Tuning a minibinder against a bacterial ferredoxin

The target, a bacterial ferredoxin: MTHHSAAHRPQAMNECIDNCTQCHAICLETINYCLTKGGVHAAPEHIALLATCADTCATSADAMLRGASVHDVVCGACAEICRQCADACDAMNDPEMTRCAEVCRRCAESCSAMAA

The starting design, a 64-residue minibinder: MSRFESLGMADLTLEAFAEQVVEVDNPERFVRAFEVIASRKGYSPEATAEFAEYLRERRAEARR

Co-folded model of the target and the binder:
Amino acid sequence: MTHHSAAHRPQAMNECIDNCTQCHAICLETINYCLTKGGVHAAPEHIALLATCADTCATSADAMLRGASVHDVVCGACAEICRQCADACDAMNDPEMTRCAEVCRRCAESCSAMAA
Amino acid sequence: MSRFESLGMADLTLEAFAEQVVEVDNPERFVRAFEVIASRKGYSPEATAEFAEYLRERRAEARR
């Protein structure tokens, strides 16, 4: 670790990369859960929001891992979309979606710090 | 929205970006983020530019 790219990035950025990676994964898992459950969980706009959040998180992590200067811009969008996604997960009133909401909010917080 | 179907972009995914662009503090920064995300997903430059313009129009209409 001390001799790799991670050792040269700020610790807050490494934490944000980890949060974005986890958020990307949980959003994809949550899509599968919602499609399997059906009904309001599988509403097209809900699936689209989860997919958009997953894509945005992946793009943020990619930019930070590449050292791309555009990461601050993408992280700003990531924070906004992750908050929206977390709110949508909570609105389902489904305990199986609480972890997705928590991960999305943690990601939004770290992304807000990276966009500042 | 139908103007984006010929460009291969999903209407509902586009709507998620459109809903958020009206709420953000810095819409031009948000649109630039959309362009990066769309490029990574493999959308054509033409489709990306068309929807970026739509996002700007949507924000301007909301602020009028």
């Amino acid at each position: 670790m001390t001799h790799h790219s991670a050792a040269h990035r700020p610790q807050a950025m490494n934490e944000c990369i980890d949060n974005c990676t986890q958020c990307h994964a949980i959003c994809l898992e949550t899509i599968n859960y919602c499609l399997t459950k059906g009904g309001v969980h599988a509403a097209p706009e809900h699936i689209a929001l989860l997919a958009t959040c997953a894509d945005t998180c992946a793009t943020s992590a990619d930019a930070m891992l590449r050292g791309a200067s555009v990461h601050d811009v993408v992280c700003g969008a990531c924070a906004e979309i992750c908050r929206q996604c977390a709110d949508a997960c909570d609105a389902m009133n489904d305990p199986e979606m609480t972890r997705c909401a928590e991960v999305c909010r943690r990601c939004a917080e770290s992304c807000s710090a990276m966009a500042a | 929205m139908s103007r984006f179907e010929s460009l291969g972009m999903a209407d509902l995914t586009l709507e998620a970006f459109a809903e958020q662009v009206v709420e953000v503090d810095n819409p031009e920064r948000f649109v630039r983020a959309f362009e990066v995300i769309a490029s990574r997903k493999g959308y054509s430059p033409e489709a990306t530019a068309e929807f970026a313009e739509y996002l700007r129009e949507r924000r301007a209409e909301a602020r009028r």

The site lies across the target's helices. Nonpolar residues such as Ala48, Leu49, Val73, Val74, Ala77 and Ile81 mix with threonines and the acidic Asp55, Asp62, Asp72 and Glu80. The binder covers it with its first two helices.

All structures and outcomes here are computed rather than measured, with variants ranked by how a structure prediction model rates their interfaces. Each round alters the best design so far, called the reference. Substitutions are always in the binder, and the residues they touch belong to the target.

Round 1 makes Gln20Asn + Val36Ile + Lys41Ala. Gln20 rests against target Glu80, Val36 against Val70 and Val74, and Lys41 forms a salt bridge with Asp55. The variant ranks far lower. The model cannot place it with confidence, so the lost charge pair is only a possible cause.

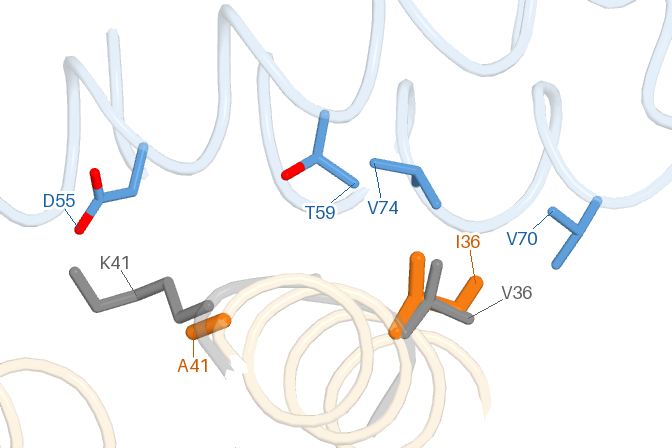
Val36Ile and Lys41Ala, laid onto the starting pose near target Asp55, Val70 and Val74, with old side chains gray, new ones orange and target residues blue. Here and below, any dashes link polar atoms that lie close in one sampled model; the text counts only contacts that most of the models share.

Round 2 tries Phe17Tyr + Arg29Glu. Phe17 touches target Thr52 and Ile81, while Arg29 pairs with Asp72, leans on Val73 and hydrogen-bonds to the backbones of Asp72 and Ala115. This too ranks far lower, with no reliable placement. Glutamate could repel Asp72, and tyrosine's hydroxyl may be costly to bury.

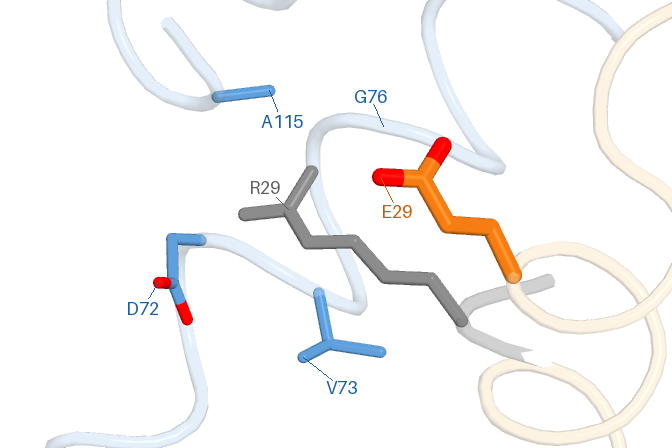
Arg29Glu beside target Asp72, Val73 and Ala115.

Round 3 brings Thr13Gln + Ala16Val + Gln20Leu. Thr13 only grazes target Ala48 and Thr52, Ala16 sits on Thr52, and Gln20 meets Glu80. The result ranks far higher and becomes the reference. Gln13 reaches Ala48 and hydrogen-bonds to Thr52 and Asp55, Val16 adds Leu49, and Leu20 lies against Ile81 and Gln84, although binder Glu19 loses its hydrogen bond to Gln84. The first helix probably fits more closely, but the credit cannot be divided.

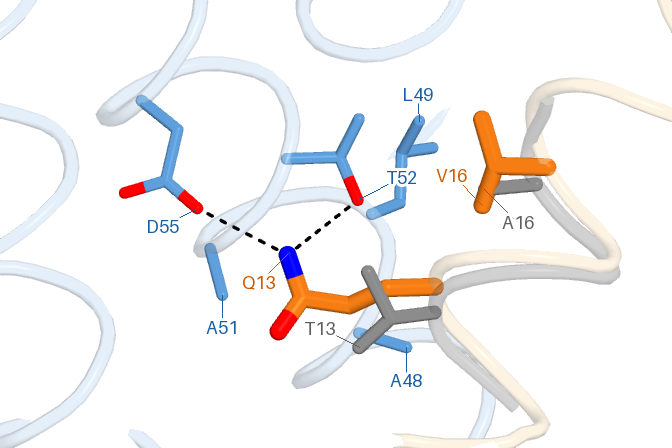
Thr13Gln and Ala16Val with target Ala48, Leu49, Thr52 and Asp55.

Round 4 is Phe17Trp + Glu19Arg. Phe17 contacts target Thr52 and Ile81, and Glu19 now has no stable partner. The pair ranks higher and is carried forward. Trp17 adds Ala77, binder Met9 settles on Ile47 and Ala48, and Val16 also reaches Ala48. Arg19 finds no lasting contact, so the larger ring is the likelier explanation, though a charge effect is possible.

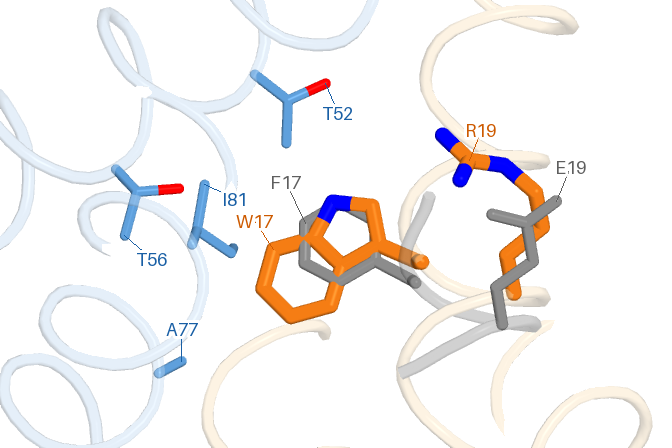
Phe17Trp and Glu19Arg with target Thr52, Ala77 and Ile81.

Round 5 combines Val16Thr + Arg29Met + Arg40Asn. Val16 covers target Ala48, Leu49 and Thr52, while Arg29 and Arg40 form salt bridges with Asp72 and Asp62. It ranks lower. Thr16 loses Ala48, Met29 lies along Val73, Gly76 and Ala77, and Asn40 hydrogen-bonds to Thr59. These contacts apparently fail to make up for the arginines' polar links.

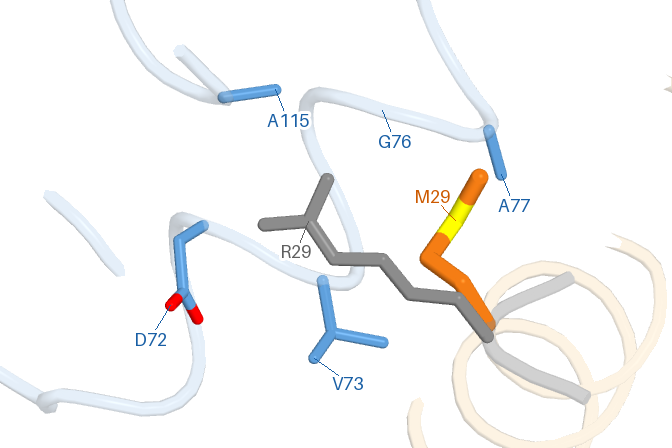
Arg29Met among target Asp72, Val73, Gly76 and Ala77.

In round 6, Leu20Gln + Arg29Trp replaces the leucine on target Gln84 and the arginine linked to Asp72 and Ala115. The design ranks far lower. Gln20 hardly reaches the target, and Trp29 keeps only Val73, suggesting that bulk is a poor stand-in for arginine's charge and hydrogen bonds.

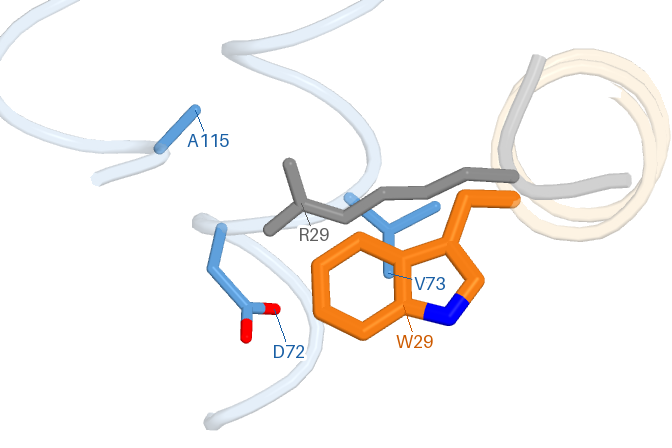
Arg29Trp near target Asp72, Val73 and Ala115.

Round 7 tests Gln13Asn + Lys41Tyr. Both old residues engage target Asp55, by hydrogen bond and salt bridge respectively. This variant ranks lower. Asn13, a carbon shorter, only brushes the surface, and Tyr41 offers Asp55 a neutral hydrogen bond. Binder Arg29 also lets go of Asp72. Lost reach and lost charge may both matter.

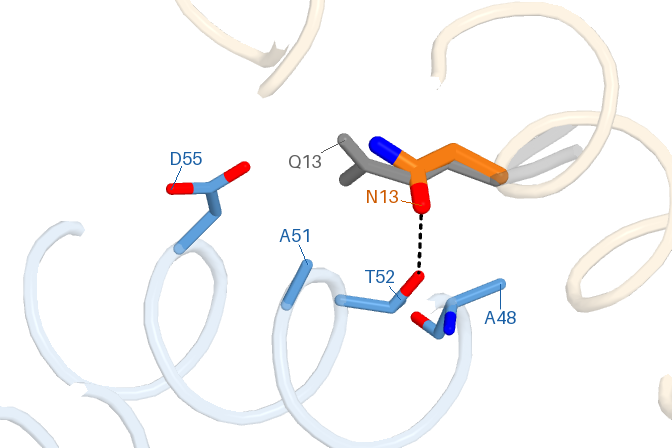
Gln13Asn with target Ala48, Ala51, Thr52 and Asp55.

Round 8 makes Met9Trp + Leu20Phe + Arg29Ala. Met9, in a loop, touches target Ile47 and Ala48, Leu20 touches Gln84, and Arg29 holds Asp72 and Ala115. The combination ranks lower. Trp9 adds Ala51 and Phe20 adds Leu49, Glu80 and Ile81, but Ala29 scarcely meets Val73. Losing the arginine plausibly outweighs the extra packing.

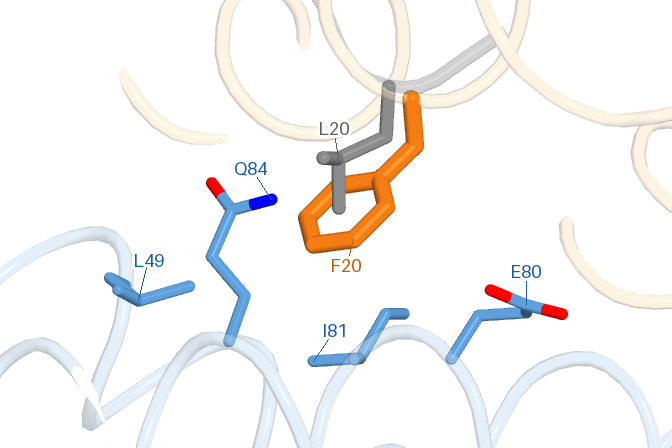
Leu20Phe against target Leu49, Glu80, Ile81 and Gln84.

Round 9 is Leu20Glu + Phe30Leu, where Leu20 meets target Gln84 and Phe30 covers Ala77 and Ile81. It ranks far below the reference. Glu20 hydrogen-bonds to Gln84, but Leu30 no longer reaches Ile81. Thinner nonpolar cover and an acid near target Glu80 are both likely costs.

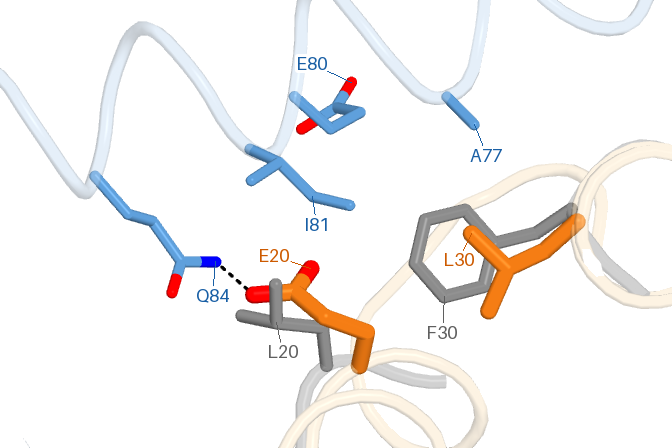
Leu20Glu and Phe30Leu with target Ala77, Glu80, Ile81 and Gln84.

Round 10 tries Trp17Phe + Arg29Met. Trp17 spans target Thr52, Ala77 and Ile81, and Arg29 bonds to Asp72 and Ala115. A far lower ranking follows. Phe17 retains only Thr52 and Met29 only Val73, so both helices seem to lose some purchase.

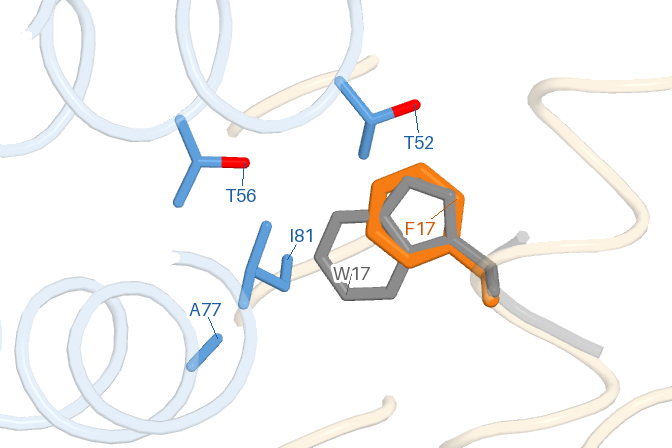
Trp17Phe over target Thr52, Ala77 and Ile81.

Round 11 brings Met9Ile + Leu20Glu + Arg40Asn. Met9 lies on target Ile47 and Ala48, Leu20 on Gln84, and Arg40 pairs with Asp62. The variant ranks lower. Ile9 has no steady contact, Glu20 sits close to the like-charged Glu80, and Asn40 trades the salt bridge for a hydrogen bond to Thr59. A poorer charge match may be responsible.

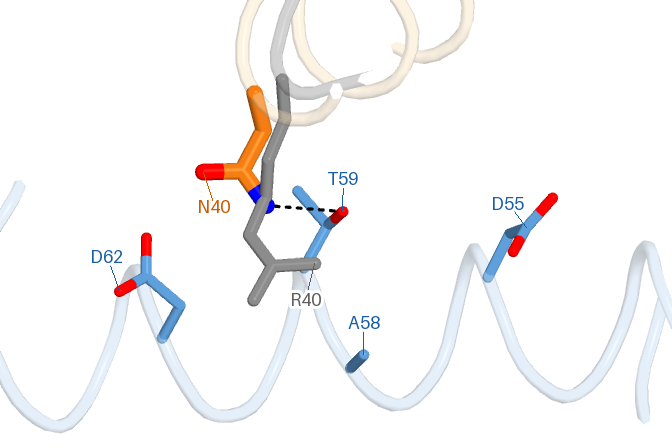
Arg40Asn near target Ala58, Thr59 and Asp62.

Round 12 makes Ala10Pro + Leu12Gly. Ala10, in the loop before the first helix, has no regular partner, and Leu12 touches target Pro44. This ranks higher and becomes the reference. Pro10 makes no steady contact, Gly12 just skims Ala48, binder Met9 leaves Ile47 and Ala48, and Gln13 loses its hydrogen bond to Asp55. The contacts do not explain the gain, which might come from a change in backbone shape.

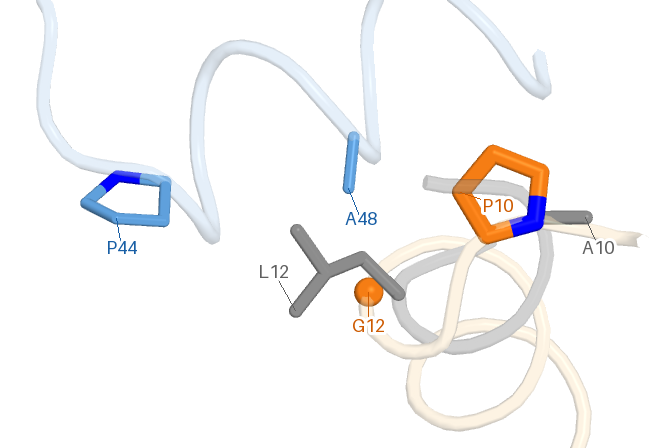
Leu12Gly and Ala10Pro with target Pro44 and Ala48.

Round 13 tests Leu20Phe + Ile37Leu. Leu20 rests on target Gln84, and Ile37 on Thr56, Thr59 and Val74. The ranking is about the same, so the reference stays. Phe20 again adds Leu49, Glu80 and Ile81, while Leu37 shifts to Asp55 and binder Trp17 loses Ala77. Gains and losses may cancel.

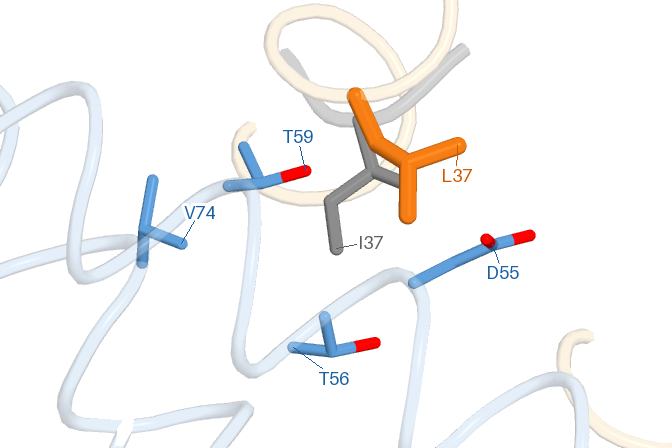
Ile37Leu among target Asp55, Thr56, Thr59 and Val74.

Round 14 combines Leu20Ser + Arg32Val + Ala33Leu. Leu20 contacts target Gln84, and the other two contact Val73. The design ranks far lower. Ser20 hydrogen-bonds to Gln84, Val32 keeps Val73, and Leu33 reaches Thr56, Thr59, Val74 and Ala77, yet binder Trp17 comes off Ala77 and Ile81. Leu33 may crowd the interface, and serine gives up nonpolar bulk.

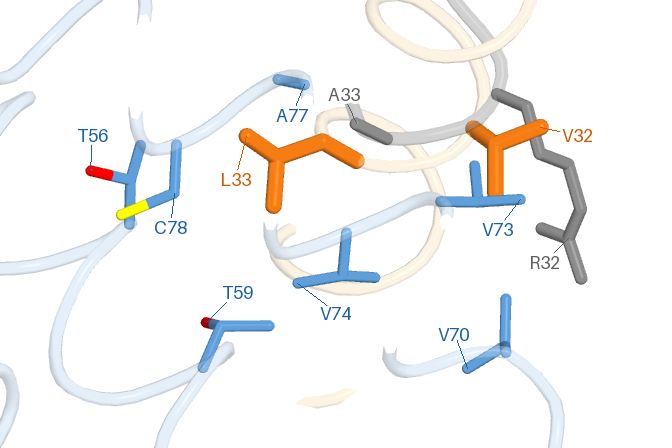
Ala33Leu and Arg32Val with target Thr56, Thr59, Val73, Val74 and Ala77.

Round 15 is Arg19Thr + Arg40Met. Arg19 grazes target Gln84, while Arg40 runs along Ala58 and Thr59 to pair with Asp62. It ranks roughly level and is not kept. Thr19 has no stable contact, and Met40 lies against Thr59, Asp62 and Ala63. Packing by a long side chain may be enough here, although a restored salt bridge from binder Arg29 to Asp72 could mask a cost.

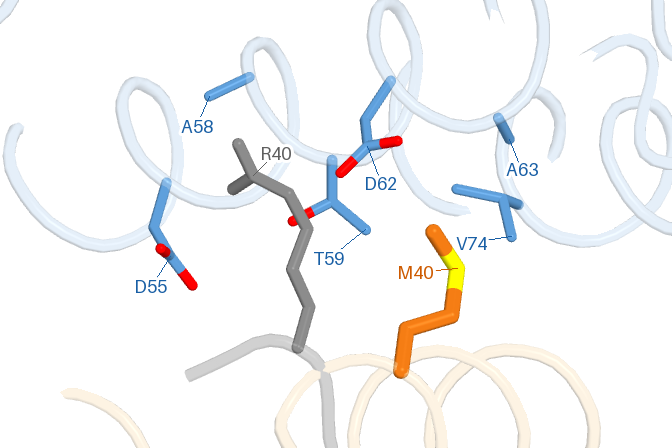
Arg40Met beside target Thr59, Asp62 and Ala63.

Round 16 tries Ile37Lys + Arg40Asn. Ile37 sits on target Thr56, Thr59 and Val74, and Arg40 bridges to Asp62. This pair ranks far lower. Lys37 turns to form a salt bridge with Asp55, binder Lys41 loses its packing there, and Asn40 makes only glancing contact. The new charge pair seems a poor exchange for the surface left uncovered.

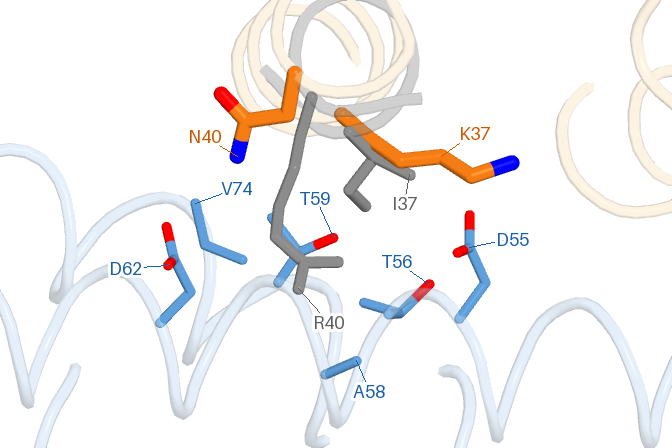
Ile37Lys and Arg40Asn with target Asp55, Thr59, Asp62 and Val74.

Round 17 makes Arg19His + Val36Ile. Arg19 lightly brushes target Gln84, and Val36 meets Val70 and Val74. The ranking hardly moves, and the reference stands. His19 has no steady partner and Ile36 adds Val73, so both positions appear to tolerate these substitutions.

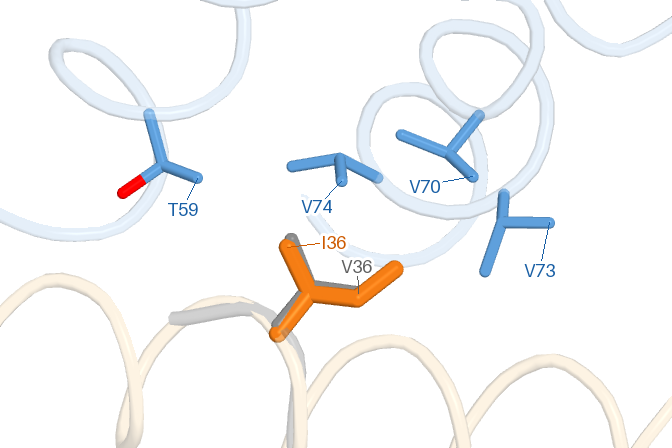
Val36Ile against target Val70, Val73 and Val74.

The best design is the one from round 12, which ranks far higher than the start and has a confidently predicted interface. It carries Ala10Pro + Leu12Gly + Thr13Gln + Ala16Val + Phe17Trp + Glu19Arg + Gln20Leu.

Its sequence: MSRFESLGMPDGQLEVWARLVVEVDNPERFVRAFEVIASRKGYSPEATAEFAEYLRERRAEARR

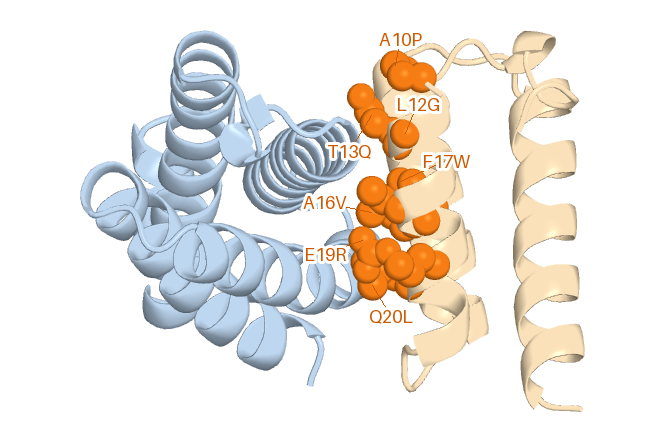
The final complex, with the target pale blue, the binder pale orange and side chains that differ from the start as orange spheres.

Because substitutions always came in groups, what this target wants at each position is an inference. On the binder's first helix, the predictions favor glutamine's reach at 13, valine at 16 against target Ala48 and Leu49, tryptophan at 17 across Thr52, Ala77 and Ile81, and a sizeable nonpolar residue at 20. Binder Pro10 and Gly12 are favored together, and position 19 looks permissive.

On the second helix, they favor a nonpolar face of Phe30, a small Ala33, valine or isoleucine at 36, and Ile37. Around it belong Arg29 near target Asp72 and Ala115, Lys41 at Asp55, and a long side chain at 40, either arginine or methionine.

The predictions argue against replacing binder Arg29, since every variant without it ranks lower. They also disfavor polar or acidic residues at 20, asparagine at 13 or 40, leucine at 33 and lysine at 37, even where the newcomer makes fresh contacts of its own.